# Tuning a minibinder on the surface of ribonuclease VapC

On the bacterial ribonuclease VapC, our binder covers a patch of helices and proline-rich loops, where greasy side chains lie among charged ones. The binder is a mostly helical protein of 87 residues.

Target sequence: MITAVDSSVLLDVFLPDPDHGPASAAALRRCLAEGSLIACDVVWAEVAPRFPSEDLVRRAMGELGVAFVAQDEETALLAGSAWRAYRRAGGRRERLVPGFLVGAHARLRADRLLTRDRGFYRRWFRGLRLVEPTP

Starting binder: MARRRRASAAFRREVERLLDSATPDEFLAAVRRFADSNPAFRRSLERYSREDQLQLALLFYGLPVLEVLGPEAYRRLVRRFRGEFRR

The two are predicted to dock like this:
């Protein structure tokens, strides 16, 4: 089983967050044991600033077992489609919100998305299976 | 609870000491001993600022603490030392 993970869950571990860290670490370890973990370009870019070098980002992601899997044309176009639906529903953002890229990548390149933001992905990515950290 | 302790009794005693009384420097020394299985990584880690070393130490030492001693020990460890690297 391939699990995509978003920045919220990874940052709980990397900050670290004492309250959310244990649940997020356990969820990552459980999802890895059930198959593999992946994260897209946007997620890697969002977590990288927490580290003093690129080498350390690679080590931290490697320690968690998170592989880099890039966006492609299909994931980009799906993100654009979800963004159009958001705007047609009255969404006010002027620029594409990064969560559309994360959700589209997960929908097409993974079996599920590990996230703490269930509501956003349920609304804009119908059929995307979601997993949350449980306390 | 005991079922998650596959590390030596020395590791458990060291973590309990860290939670009770260790300074940030003592914590870093413990993490460096734990990282001795990869000396190139340990030497690379030592080149970073003290704040970055503490943050990375909490990441790499904290995960074994969580696995062996559970989430409460992890929370106490993170809270003990988080002020040394908050941004």
């Amino acid at each position: 089983m391939i699990t995509a993970v978003d920045s919220s869950v990874l940052l709980d571990v990397f900050l670290p967050d004492p309250d959310h860290g244990p649940a997020s670490a356990a969820a990552l370890r459980r999802c890895l044991a059930e198959g593999s973990l992946i994260a897209c370009d946007v997620v890697w870019a969002e977590v990288a600033p927490r580290f003093p070098s690129e080498d350390l980002v690679r080590r931290a992601m490697g320690e968690l077992g998170v592989a880099f899997v890039a966006q492609d044309e299909e994931t980009a176009l799906l993100a654009g489609s979800a963004w159009r639906a958001y705007r047609r529903a009255g969404g006010r953002r002027e620029r594409l919100v990064p969560g559309f890229l994360v959700g589209a990548h997960a929908r097409l390149r993974a079996d599920r998305l590990l996230t703490r933001d269930r509501g956003f992905y349920r609304r804009w990515f119908r059929g995307l299976r979601l997993v949350e950290p449980t306390p | 609870m005991a079922r998650r302790r596959r590390a030596s009794a020395a590791f458990r005693r060291e973590v309990e000491r860290l939670l009770d009384s260790a300074t940030p420097d003592e914590f870093l020394a413990a993490v460096r001993r734990f990282a001795d299985s990869n000396p190139a990584f340990r030497r690379s880690l030592e080149r970073y600022s003290r704040e970055d070393q503490l943050q990375l130490a909490l990441l790499f030492y904290g995960l074994p603490v969580l696995e062996v001693l559970g989430p409460e020990a992890y929370r106490r460890l993170v809270r003990r030392f988080r002020g040394e690297f908050r941004r």

All structures and binding effects here are computed, and none is measured. Each mutant is built from, and compared with, the reference, meaning the best design so far. Target residues are always labelled as such; the rest belong to the binder.

## Phe41 to Tyr, Leu58 to Glu, Leu59 to Val, Leu63 to Asn

This mutant is far inferior by the score, with no reliable placement on the target. In the reference, the three leucines cover target Pro16, Phe14, Phe51 and Val13, while Phe41 lies against target Arg59. Making the leucines smaller or polar probably spoils a hydrophobic face, though no single substitution can be blamed.

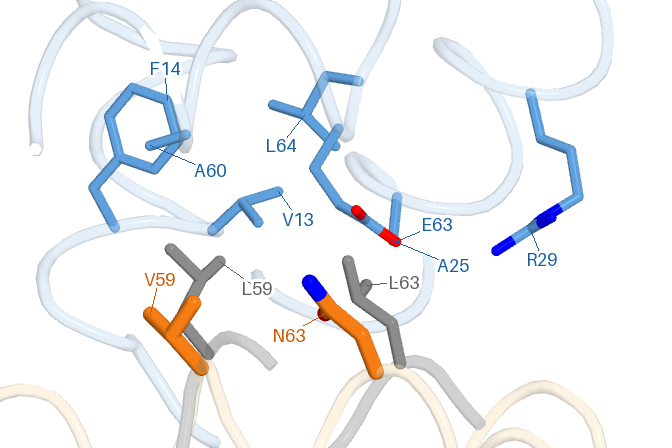
Leu59 to Val and Leu63 to Asn, overlaid on the earlier pose near target Val13 and Phe14, with old side chains gray, new ones orange and target residues blue. Dashes in these pictures mark polar contacts in a single prediction; some don't hold up in repeat predictions, and the text doesn't count them.

## Tyr48 to Phe, Gln55 to Glu

By the score, this pair is greatly inferior, and its pose is uncertain. Tyr48 hydrogen-bonds to target Ser53, and Gln55 to the backbone of target Phe14. Each substitution removes a hydrogen-bond donor, and Glu55 may also bring charge into a sheltered spot.

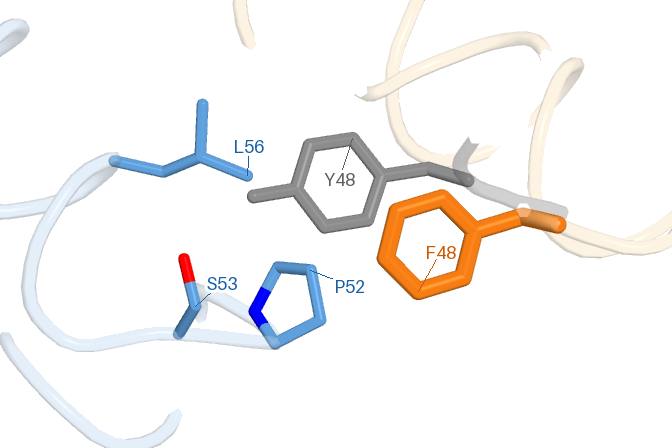
Tyr48 to Phe beside target Pro52, Ser53 and Leu56.

## Leu56 to Ile, Arg75 to Glu

The result is much inferior by the score, with no dependable pose. Binder Leu56 nestles against target Phe51 and Leu56, and Arg75 touches target Pro22. Isoleucine branches closer to the backbone and may fit poorly, or the charge reversal may be responsible.

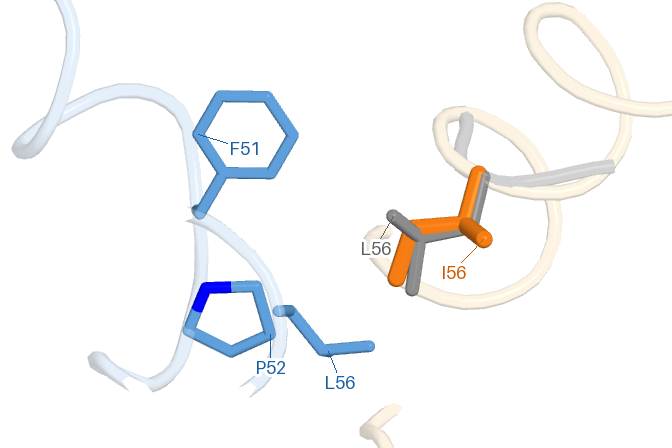
Leu56 to Ile, overlaid on the earlier pose, near target Phe51 and Leu56.

## Ala7 to Leu, Phe41 to Arg

The score rates this mutant far inferior, and it docks without confidence. Ala7 has no lasting target contact, so suspicion falls on Arg41, which puts a positive charge where a ring rests against target Arg59.

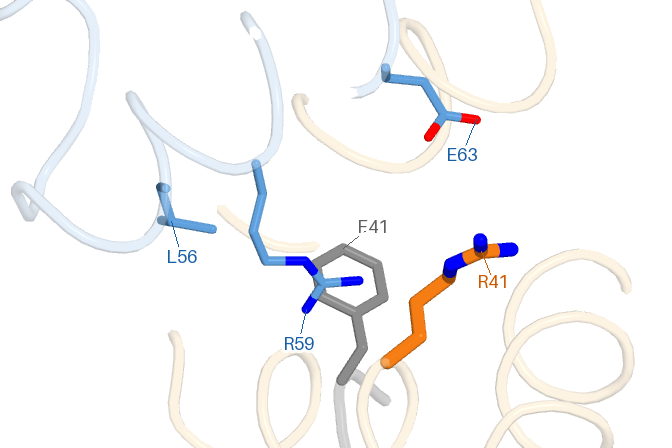
Phe41 to Arg near target Leu56, Arg59 and Glu63.

## Asn38 to Asp, Tyr48 to Glu

This mutant is superior by the score and becomes the reference. Asn38 only grazes target Arg59, whereas Asp38 forms a salt bridge with it, a plausible source of the gain. Glu48 keeps tyrosine's contact with target Pro52 but gives up target Ser53 and Leu56, so the Ser53 hydrogen bond appears dispensable.

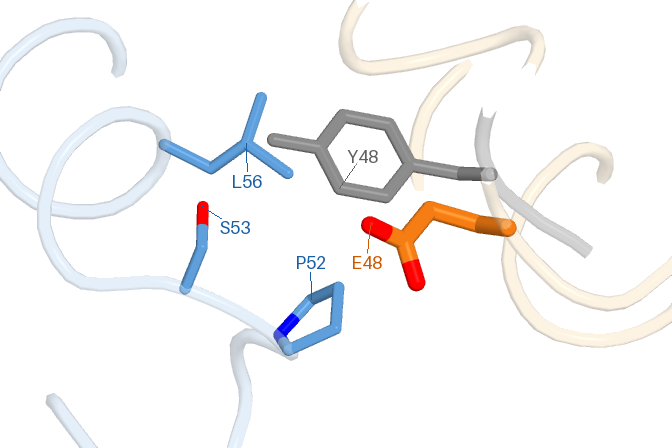
Tyr48 to Glu beside target Pro52, Ser53 and Leu56.

## Ala2 to Pro, Gln55 to Met, Leu56 to Pro, Phe60 to Trp

Here the design is inferior by a wide margin on the score, and no clear pose emerges. Proline at 56 could disrupt the helix lying against target Phe51. Met55 cannot replace glutamine's hydrogen bond, now to the backbone of target Leu15, and Trp60 may crowd target Arg59 and Ala60.

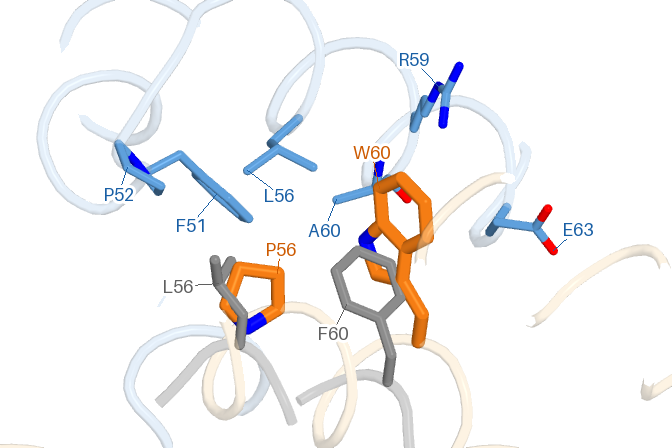
Phe60 to Trp and Leu56 to Pro near target Phe51, Leu56, Arg59 and Ala60.

## Phe41 to Ala, Gln55 to Leu, Pro71 to Met, Arg75 to Ile

These substitutions prove far inferior by the score, leaving the pose unresolved. Ala41 removes the ring covering target Leu56 and Arg59, and Leu55 has no amide for hydrogen bonding. The other two alter contacts with target Pro22 and Pro18, so several causes are possible.

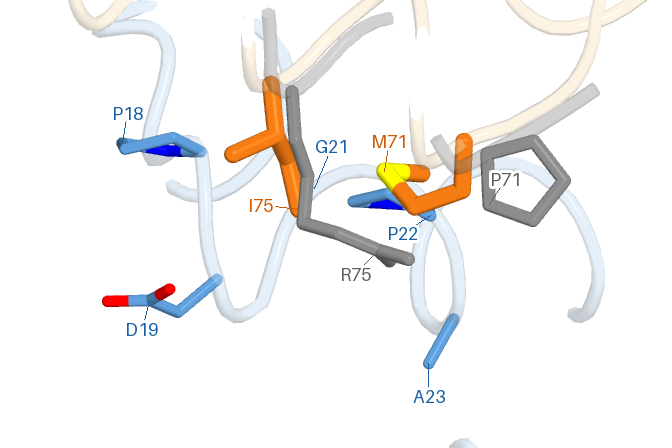
Pro71 to Met and Arg75 to Ile, overlaid on the earlier pose, near target Pro18 and Pro22.

## Leu56 to Ala, Leu63 to Phe

The double mutant is greatly inferior by the score and lacks a trustworthy pose. Both side chains stay hydrophobic, which suggests that shape matters: alanine may leave a gap at target Phe51, while phenylalanine may be too bulky beside target Val13 and Leu64.

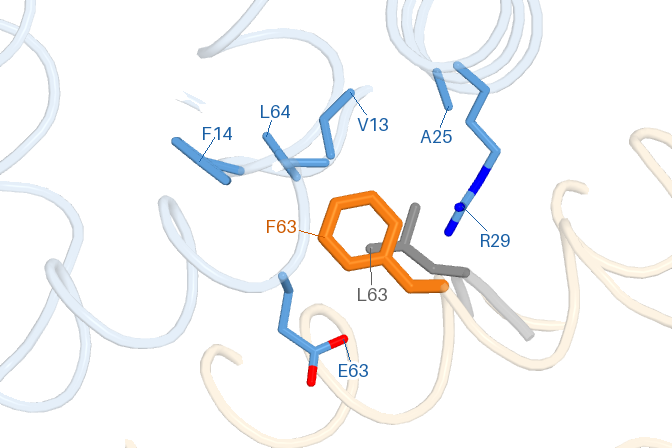
Leu63 to Phe near target Val13 and Leu64.

## Asp20 to Gly, Phe85 to Tyr

By the score this pair is superior, and both substitutions carry forward. Neither position touches the target consistently in the reference or the mutant. Gln55 shifts its hydrogen bond from target Leu15 back to target Phe14, but the contacts offer no clear explanation.

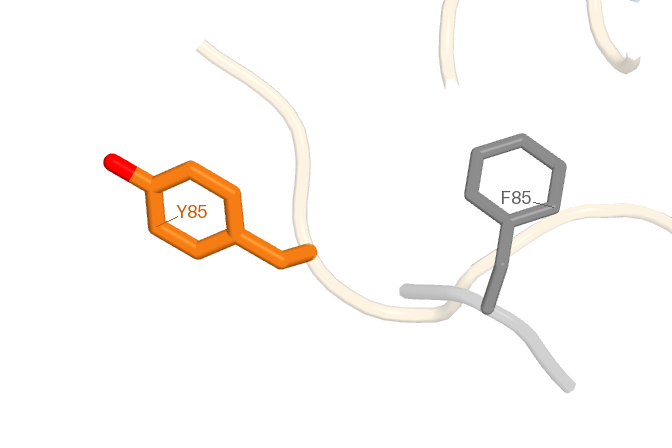
Phe85 to Tyr, with the old binder overlaid on the new pose and no target residue close enough to draw.

## Phe41 to His, Glu48 to Lys, Leu63 to Phe, Arg79 to Lys

This combination comes out far inferior by the score, with no settled pose. It enlarges the side chain at target Val13 again, puts a more polar ring by target Arg59 and reverses the charge by target Pro52. Lys79 may also reproduce arginine's salt bridge to target Asp19 poorly.

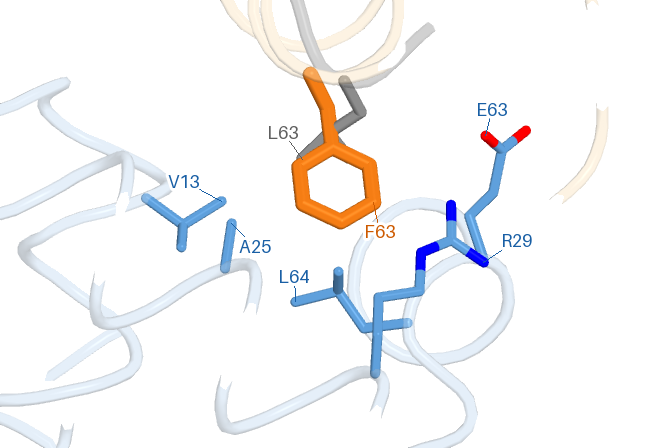
Leu63 to Phe near target Val13, Arg29 and Leu64.

## Phe60 to Leu, Leu63 to Lys, Arg75 to Ile, Arg87 to Lys

The score marks this mutant as much inferior, and its placement is unreliable. The two arginines only brush the target. Likelier causes are the charge of Lys63 against target Val13 and the loss of the Phe60 ring from target Arg59 and Ala60.

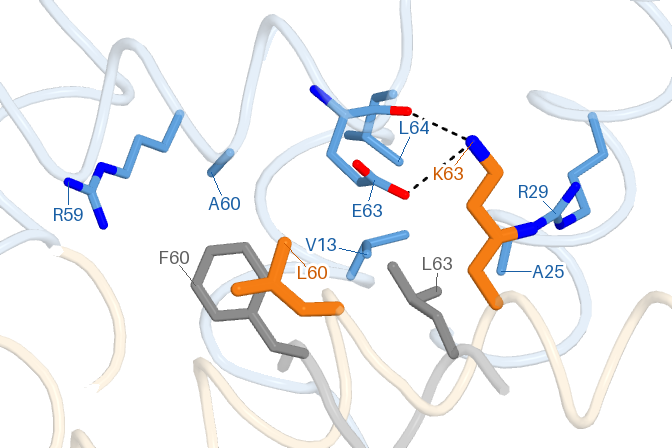
Leu63 to Lys and Phe60 to Leu near target Val13, Arg59 and Ala60.

## Ala57 to Gly

This lone substitution is superior by the score and joins the reference. Neither residue makes a steady target contact, and the mutant even loses the Gln55 hydrogen bond and an Arg82 contact with target Pro18. The contacts leave the gain unexplained.

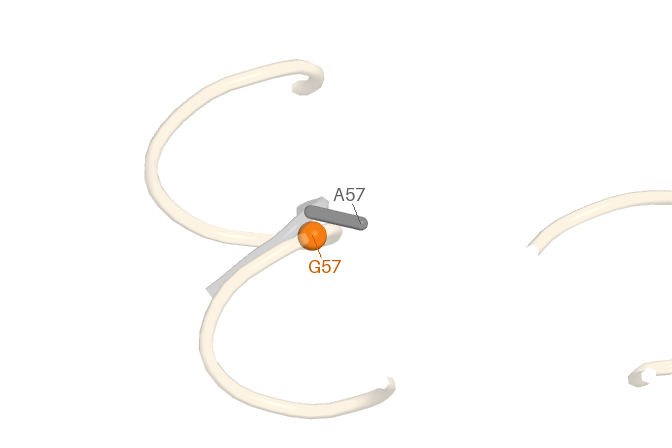
Ala57 to Gly, with no target residue close enough to draw.

## Leu59 to Ile, Arg75 to Glu

The mutant is far inferior by the score. Ile59 still meets target Phe14 and Phe51 but loses target Val13. Glu75 trades arginine's contact with target Pro18 for a position near the like-charged target Asp19. Repulsion, poorer packing or both may outweigh the contacts that Phe60 and Leu63 gain with target Glu63 and Leu64.

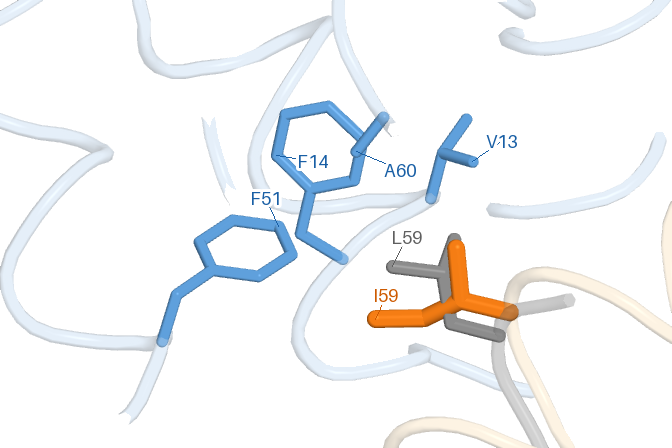
Leu59 to Ile among target Val13, Phe14 and Phe51.

## Ser44 to Glu

By the score, this mutant is about level with the reference, which stays unchanged. Serine rests against target Leu56, while glutamate merely skims it and finds no charged partner.

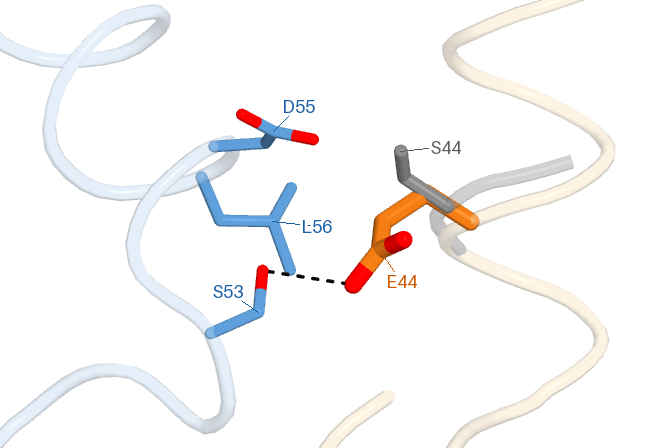
Ser44 to Glu near target Ser53, Asp55 and Leu56.

## Pro24 to Val, Ser44 to Glu, Leu54 to Ile, Pro64 to Val

Together these are superior by the score, and all four are kept. Glu44 now lies against target Leu56 and forms a salt bridge with target Arg59, despite the nearby negative charge of target Asp55. Elsewhere, Arg82 regains target Pro18, Tyr85 hydrogen-bonds to the backbone of target Leu15, and Arg87 makes a backbone hydrogen bond with target Arg50, although Leu59 loses target Val13.

Since Glu44 alone is neutral, the other three substitutions probably contribute. None has a steady target contact, so they may act by adjusting the binder's helices.

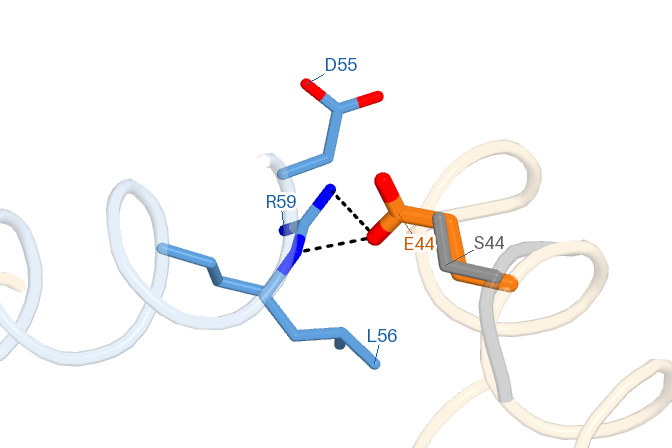
Ser44 to Glu near target Asp55, Leu56 and Arg59.

## Gly62 to Glu

This single change is greatly inferior by the score and leaves no convincing pose. Gly62 has no steady target contact, but it sits in the main interface helix. A large, charged side chain may not fit so near the hydrophobic patch around target Val13 and Pro16.

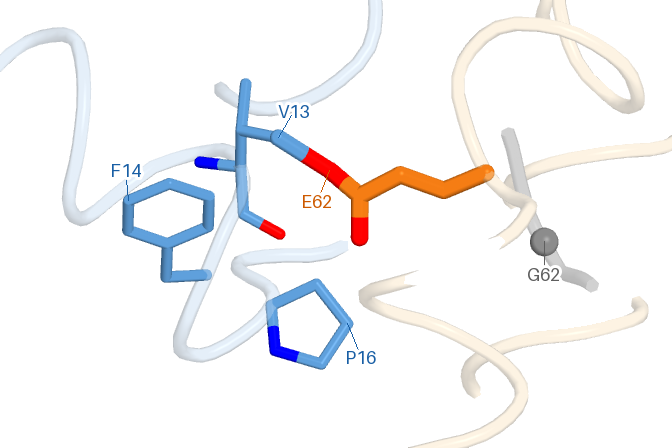
Gly62 to Glu near target Val13, Phe14 and Pro16.

## Arg4 to Lys

The score finds this mutant roughly equal to the reference, so it is not kept. Both residues are positive and neither holds a target contact. The Arg87 hydrogen bond to target Arg50 disappears at little apparent cost.

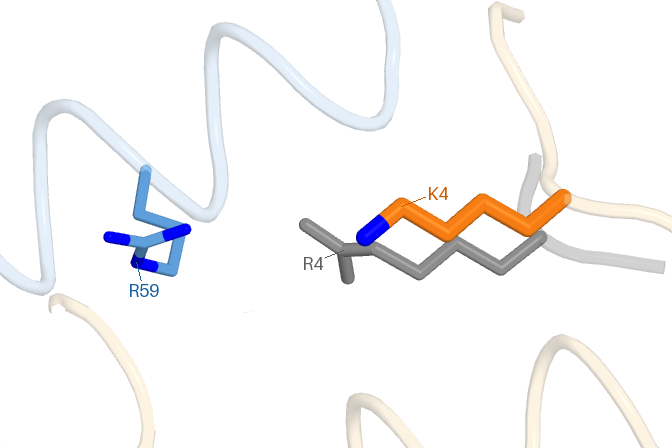
Arg4 to Lys, with target Arg59 nearby.

## Glu44 to Leu, Glu48 to Phe, Leu66 to Ala, Arg75 to Glu

This mutant is far inferior by the score, with its pose in doubt. Leu44 cannot form the salt bridge to target Arg59, Phe48 adds bulk by target Pro52, and Ala66 shortens a side chain covering target Pro22. Glu75 may again be repelled by target Asp19.

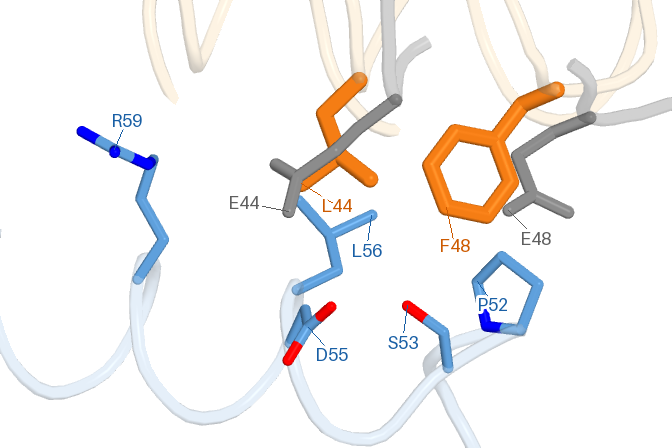
Glu48 to Phe and Glu44 to Leu near target Pro52, Leu56 and Arg59.

## What VapC wants from a binder

The best design combines Gly20, Val24, Asp38, Glu44, Glu48, Ile54, Gly57, Val64 and Tyr85. It is far superior to the start by the score, and its predicted interface is confident.

Final binder: MARRRRASAAFRREVERLLGSATVDEFLAAVRRFADSDPAFRRELERESREDQIQLGLLFYGLVVLEVLGPEAYRRLVRRFRGEYRR

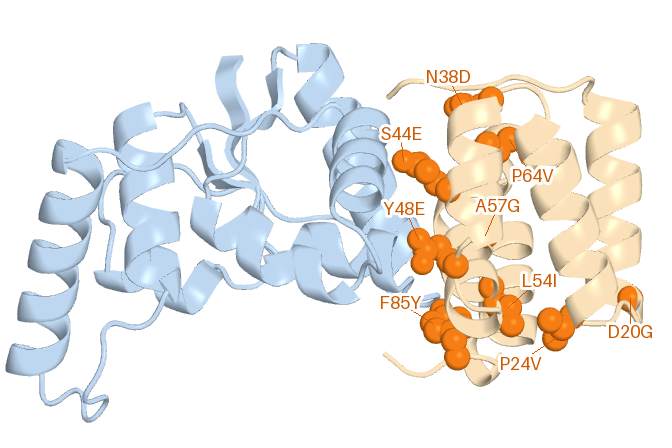
The final complex, with the target pale blue, the binder pale orange and side chains that differ from the start as orange spheres.

The predictions favor a closely fitted hydrophobic center, with leucines at 56, 58, 59 and 63 covering target Val13, Phe14, Pro16 and Phe51. Around target Arg59, they favor the rings of Phe41 and Phe60 and the negative charges of Asp38 and Glu44. Leu66, Pro71, Tyr74 and Val78 cover the target's prolines from Pro16 to Pro22, while Arg79 pairs with target Asp19. Gln55 and Tyr85 offer polar groups to the target's backbone.

The clearest thing to avoid is glutamate at 62, where glycine is preferred. Resizing or charging the central leucines, replacing Phe41 or Gln55, and putting an acid at 75 also look unfavorable, though these are tested only in combination. Positions without target contacts deserve attention too, since glycine at 57 improves the prediction on its own.